Target, a methyltransferase from Bacillales: MALNHDVYIHNLFGNEDTALQTVKESIQKKGMPSISVQPEVGRFLSILVSIKKPRNVMEIGALGGYSGIMLAGALENEGSLTSLELEDSYAAVAKDNLTKAGLGDKVKYVIGPALQNMESLLSAGQQYDFFFIDADKVNYPNYLEMALKLAVPGAVIVADNTLQGDRVFDENVKEDNVEAIRTFNNMMANDDRIESIMLPLCDGLTVGRVKP

Starting minibinder, 73 residues: NKAKKGRRMLREGSEPLNEYMRRVEEAGKSGEISPVEAMDRKRAARRMFQDIFDEAYALLPAQIEEEARRGRR

All structures and binding effects below came from computation, not from measurement.

## Round 1: Y57->R

My read on Y57->R was a probable loss in predicted affinity relative to the starting design, the first parent sequence. On binder helix 2, Y57 had hydrogen-bonded to target E85 and packed against target L86 and D136. Arginine formed a salt bridge with E85 and kept L86 but lost D136, while binder I64 left L86. The aromatic ring apparently suited this acidic patch better than a complementary charge did.

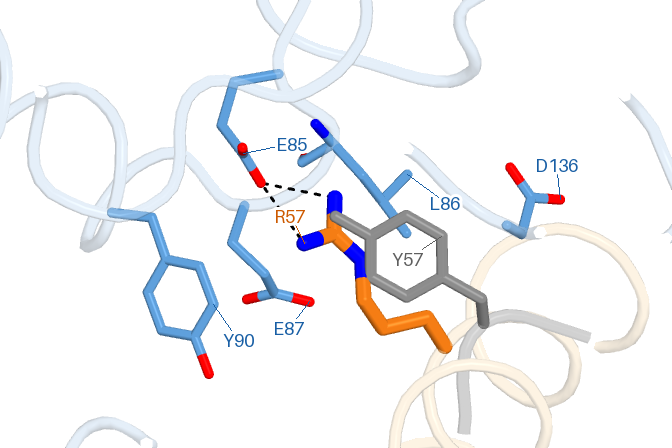
Y57->R, with the old side chain in gray, the new one in orange, and target E85, L86, E87, Y90 and D136 in blue. Each close-up shows one of several predicted models, with close polar atoms joined by dashes; the text follows the consensus of the predictions, so the two can differ.

## Round 2: S14->L

Note: S14->L was expected to weaken the complex with the target. S14, on binder helix 1, had rested against target M32 and P33, whereas leucine reached only P33. Despite new packing by binder R46 and F49, hydrogen bonds were lost from binder N18 to the target S34 backbone and from binder Y57 to target E85. A larger side chain may have nudged the helix off this target loop.

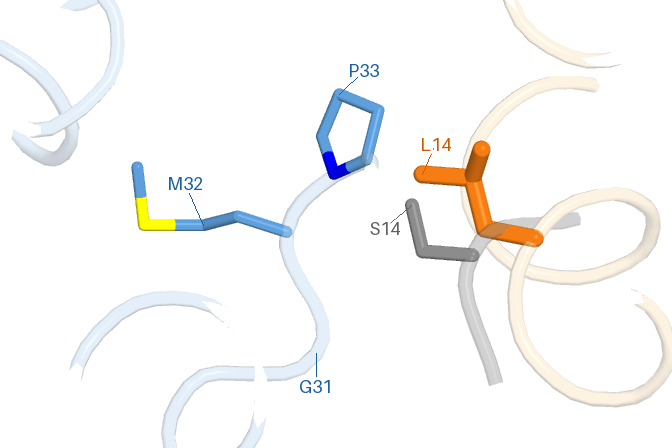
S14->L beside target G31, M32 and P33.

## Round 3: I33->Y

The I33->Y variant, set against the parent sequence, was predicted to be a much weaker binder. I33 lay in a binder loop and had no persistent contact with the target, yet the tyrosine variant could not be placed reliably. No direct contact explained this, though the bulky ring may have disturbed the turn between the helices.

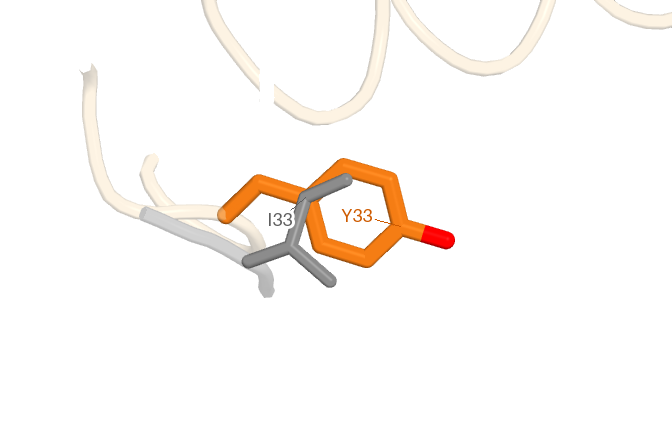
I33->Y, with no target residue near enough to draw.

## Round 4: R46->P

Modelling R46->P suggested poorer binding to the target. Like arginine, proline at this helix 2 position touched target I35, and binder R47 gained a salt bridge to target D203. However, binder F49 came away from target P33 and I35, and binder S14 from target M32. Proline lacks the backbone NH that a helix uses for hydrogen bonding, so it plausibly distorted the turn leading to F49.

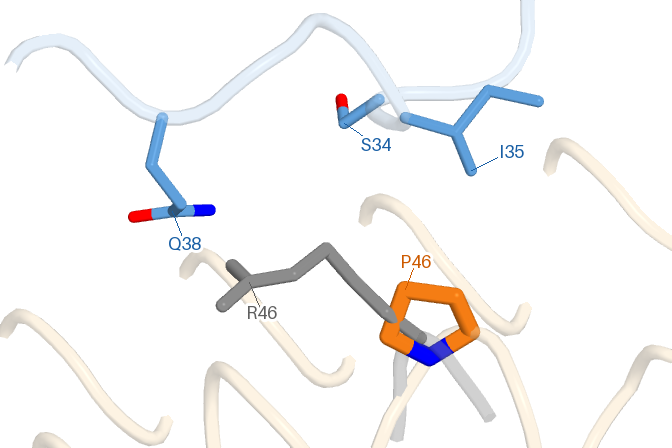
R46->P near target S34, I35 and Q38.

## Round 5: V36->T

The binder with V36->T was a far weaker predicted hit than the parent sequence. V36, near the start of helix 2, had packed against target L3 and N4, but threonine held no lasting contact. On helix 1, binder S14 and L17 also lost target P33. Since threonine is about the size of valine, the likely problem was a hydroxyl where nonpolar packing was favored.

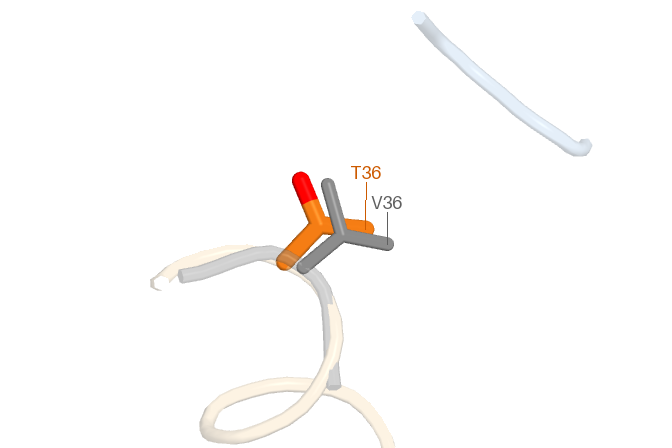
V36->T, with the old binder laid onto the new pose and no target residue close enough to show.

## Round 6: M21->E

The modelled complex bearing M21->E was likely much looser than that of the parent sequence. Methionine and glutamate alike only grazed target S34 from helix 1. Binder R46 gained hydrogen bonds to the target backbone, while binder S14 lost target M32 and binder L60 lost target E87. These shifts hardly explained so large a drop; the charge may have upset packing within the binder.

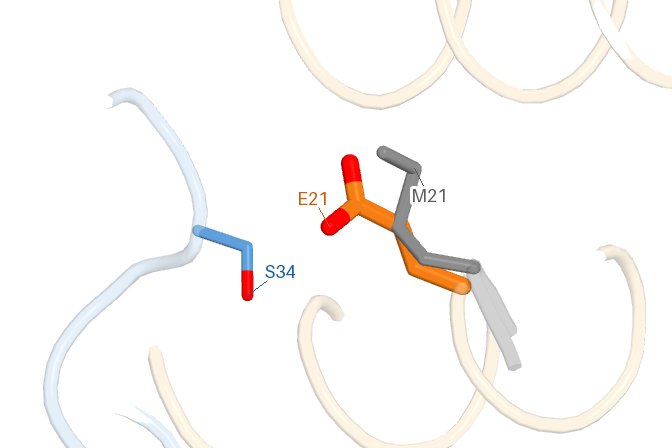
M21->E next to target S34.

## Round 7: I33->N

I read I33->N as a probable large loss in computed affinity. The loop isoleucine had no steady partner on the target, but asparagine left the binder without a dependable pose. With both a large aromatic and a small polar replacement faring badly, I inferred that an aliphatic side chain here supported the binder's own shape.

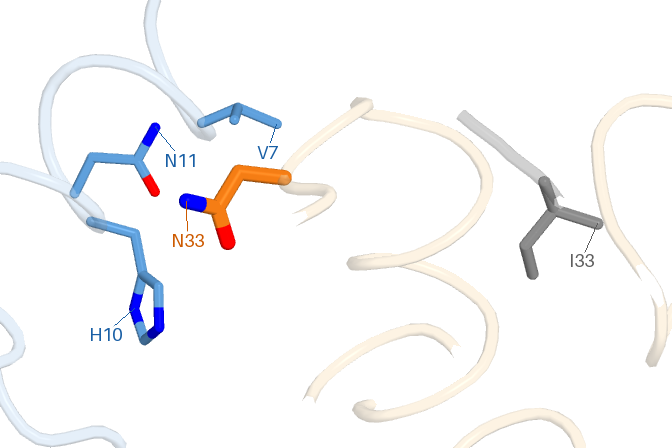
I33->N laid onto the earlier design's pose, near target V7, H10 and N11.

## Round 8: L17->W

Note: L17->W was expected to weaken the complex greatly. L17 on binder helix 1 had leaned on target P33, and with tryptophan no convincing arrangement of the two proteins emerged. Aromatic rings often stack well on proline, but the indole may have been too large for a spot shared with binder S14 and F49.

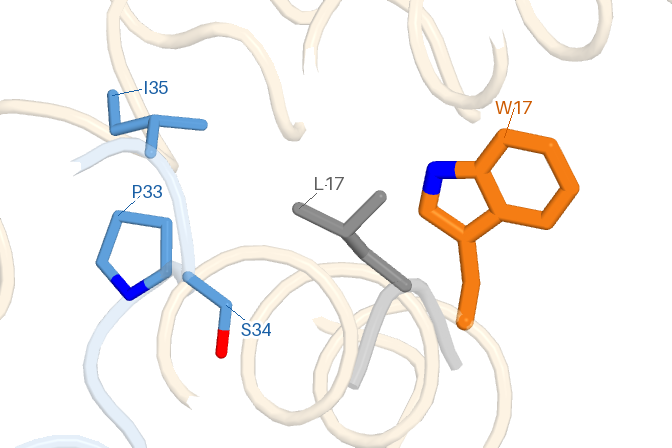
L17->W superimposed on the earlier design's pose, with target P33, S34 and I35.

## Round 9: L60->I

Set against the parent sequence, the L60->I variant was predicted to be a far stronger binder. L60 on helix 2 had touched target L86 and E87. Isoleucine kept only L86, and binder P61 took over from binder I64 against that same leucine. Branching closer to the backbone may have seated the helix better on this hydrophobic spot, although the contacts did not explain the size of the gain. L60->I was carried forward into the parent sequence.

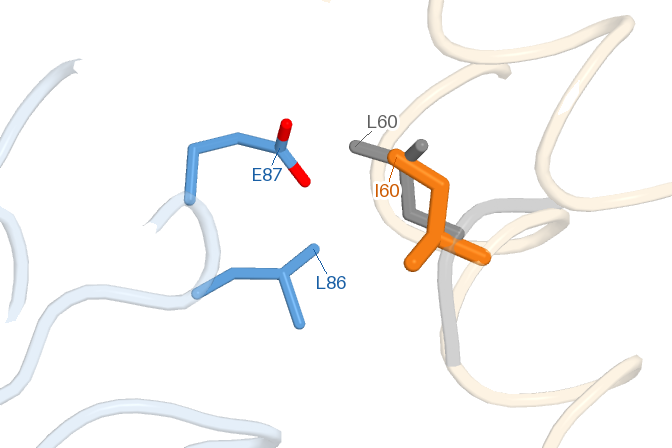
L60->I beside target L86 and E87.

## Round 10: R47->A

Scoring R47->A suggested much poorer predicted binding than for the new parent sequence. R47 on binder helix 2 had lain against target G165 and R167, close to the latter's positive charge. Alanine removed that possible repulsion, but the variant had no reliable placement. The packing of the long side chain seemed to outweigh any cost of its charge.

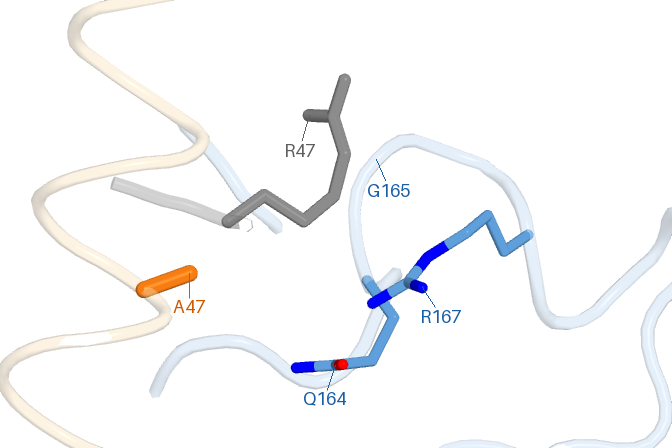
R47->A laid onto the earlier design's pose, with target Q164, G165 and R167.

## Round 11: D54->W

The binder with D54->W was computed to be a far weaker hit than the parent sequence. D54 on helix 2 had packed against target D136 and K137 and hydrogen-bonded to the K137 backbone. Tryptophan extended the packing to target I35 and A135 but gave up that bond, and binder R7, S14 and L17 all lost packing contacts. The added surface apparently could not repay a lost polar anchor and a disturbed helix 1.

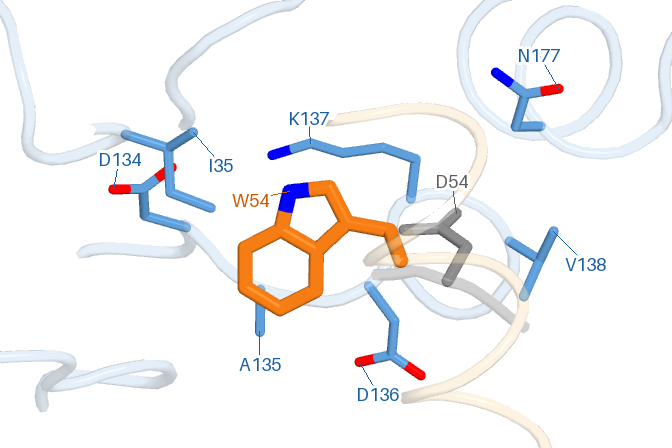
D54->W among target I35, A135, D136, K137 and V138.

## Round 12: R22->Q

The predicted complex bearing R22->Q was likely no tighter or looser than that of the parent sequence. R22 on helix 1 had hydrogen-bonded to target Q28, while glutamine found no regular partner. Elsewhere, binder P35 met target V7 and binder R43 met target C202. The hydrogen bond was perhaps dispensable, or offset by this packing. The mutation was not kept.

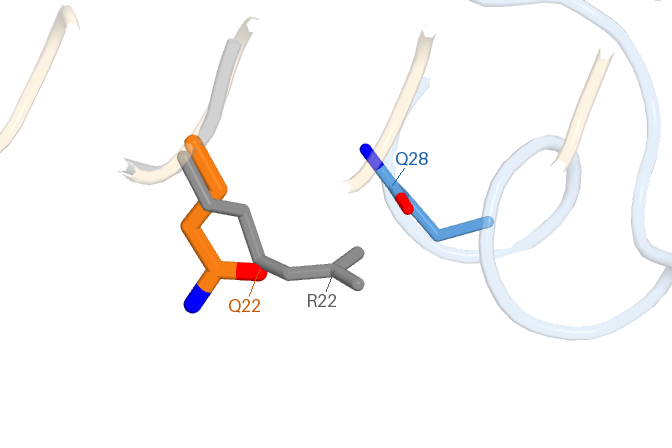
R22->Q near target Q28.

## Round 13: P61->M

My read on P61->M was a probable steep fall in predicted affinity. P61 on binder helix 2 had sat against target L86 and P113, and the methionine variant gave no trustworthy pose. That left no new contacts to explain the result, but a longer nonpolar side chain was evidently not enough to suit these nonpolar neighbors.

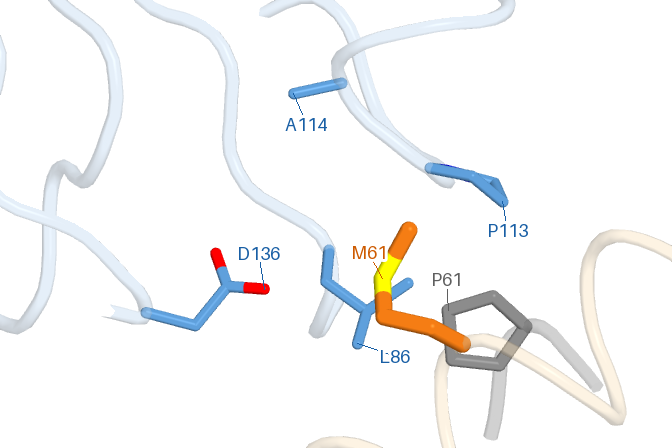
P61->M placed on the earlier design's pose, with target L86, P113, A114 and D136.

## Round 14: S14->N

Note: S14->N was expected to weaken the complex severely. Asparagine kept the serine's contacts with target M32 and P33 and added a hydrogen bond to the target G31 backbone. Binder R46 also gained contacts, but binder L17 lost target P33, binder N18 its bond to the target S34 backbone, and binder Y57 target D136. Leucine had caused the same L17 and N18 losses, suggesting that position 14 had room only for a small residue.

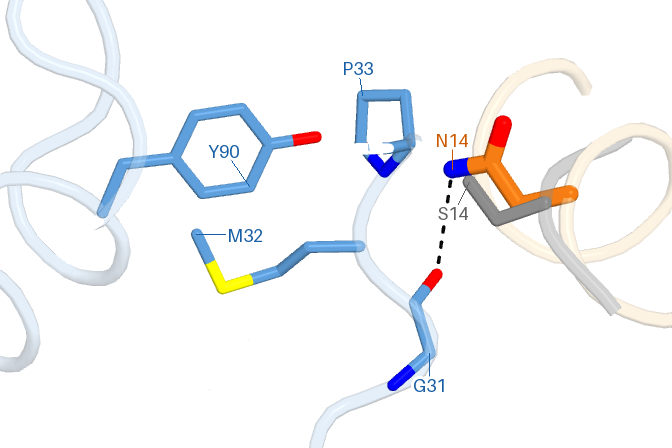
S14->N with target G31, M32, P33 and Y90.

## Round 15: R47->D

The R47->D variant was modelled as a much weaker binder than the parent sequence. Aspartate could in principle have paired with target R167, but the arginine's packing on target G165 and R167 gave way to an unresolved pose. As with alanine, the side chain may simply have been too short.

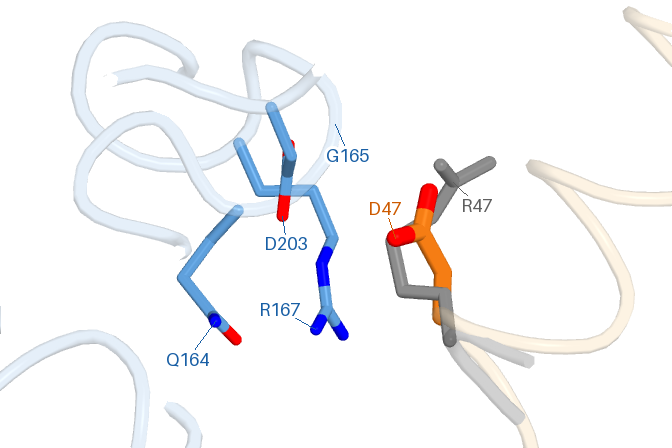
R47->D overlaid on the earlier design's pose, with target Q164, G165, R167 and D203.

## Round 16: M48->E

Modelling M48->E suggested better binding to the target. Neither residue at this helix 2 position made sustained contact with it. Binder Q50 gained a hydrogen bond to target Q164 and binder P35 reached target V7, while packing was lost between binder V36 and target L3 and between binder R43 and target D6. The benefit therefore looked indirect, perhaps a small shift of the helix. M48->E joined L60->I in the parent sequence.

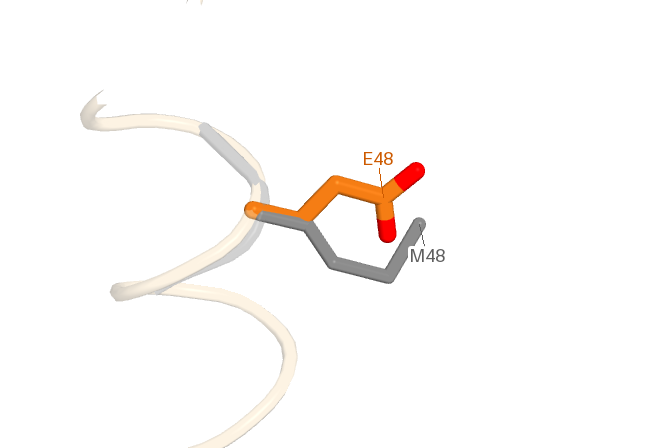
M48->E, with no target residue within drawing range.

## Round 17: P61->E

The computed complex bearing P61->E was likely about as tight as that of the parent sequence. Glutamate preserved the proline's packing on target L86 and P113, but brought its charge near target D136. Binder F53 lost target A135, and binder Y57 lost D136. Proline thus seemed replaceable, though the contacts did not reveal why glutamate was tolerated when methionine, on the previous parent, was not. P61 was retained.

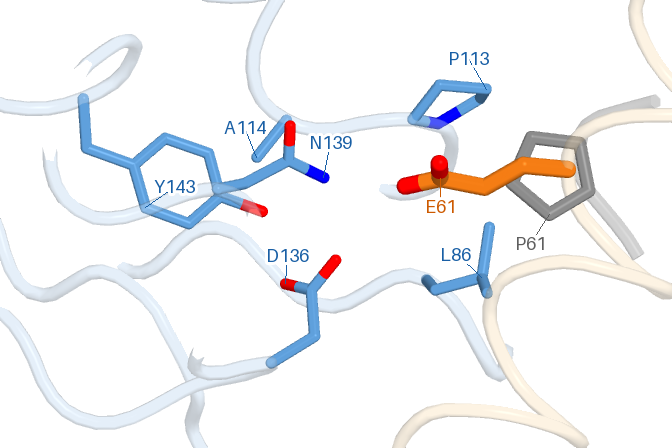
P61->E near target L86, P113, A114 and D136.

## Round 18: F49->Y

I read F49->Y as a probable major loss in predicted affinity. F49 on binder helix 2 had covered target P33 and I35. Tyrosine made no stable contact, and the hydrogen bond from binder Q50 to target Q164 disappeared. The only addition was a hydroxyl, which presumably found neither room nor a partner on this nonpolar patch.

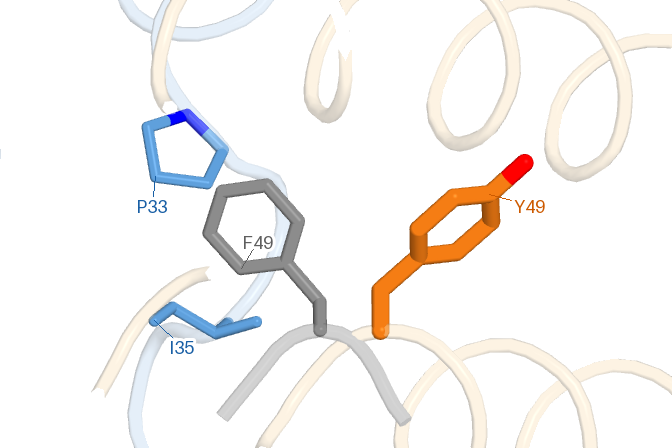
F49->Y beside target P33 and I35.

## Resulting design and lessons

The best design carried L60->I and M48->E and was predicted to bind far better than the start, with a confidently modelled interface.

Final sequence: NKAKKGRRMLREGSEPLNEYMRRVEEAGKSGEISPVEAMDRKRAARREFQDIFDEAYALIPAQIEEEARRGRR

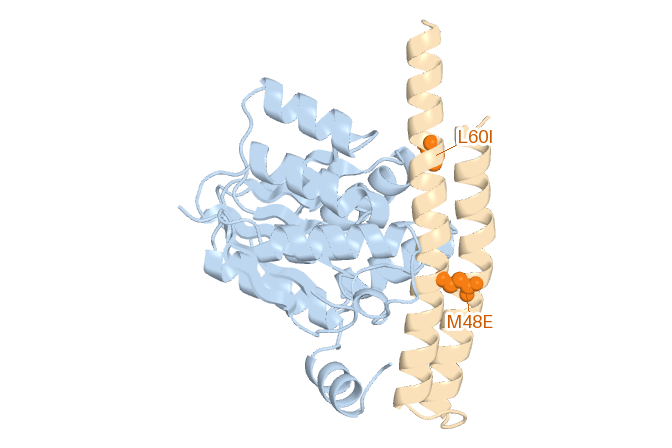
The whole final complex, with the target in pale blue, the binder in pale orange, and the side chains from M48->E and L60->I as orange spheres.

The predictions favored a close fit around the target loop from M32 to I35. On the binder, that meant a small serine at 14, leucine at 17 and phenylalanine at 49, with N18 hydrogen-bonding to the loop's backbone. Around target E85, L86, D136 and K137, they favored aspartate at binder position 54 for backbone hydrogen bonds, tyrosine at 57 for both packing and hydrogen bonding, and especially isoleucine at 60. Proline or glutamate served at 61. A long arginine at binder position 47 suited target G165 and R167 despite the like charge, and a nonpolar valine at 36 suited the target's N-terminal end. Binder M39 packed nearby, and binder R7 and R43 formed salt bridges to target E87 and D6 respectively, but these positions were never varied.

Among binder positions with little or no target contact, the predictions favored methionine at 21, isoleucine at 33 and glutamate at 48. They disfavored extra bulk at 14, 17 and 54, added hydroxyls at 36 and 49, proline at 46, short side chains at 47, arginine at 57 and methionine at 61. They generally favored preserving the existing fit over adding a hydrogen bond or salt bridge at its expense.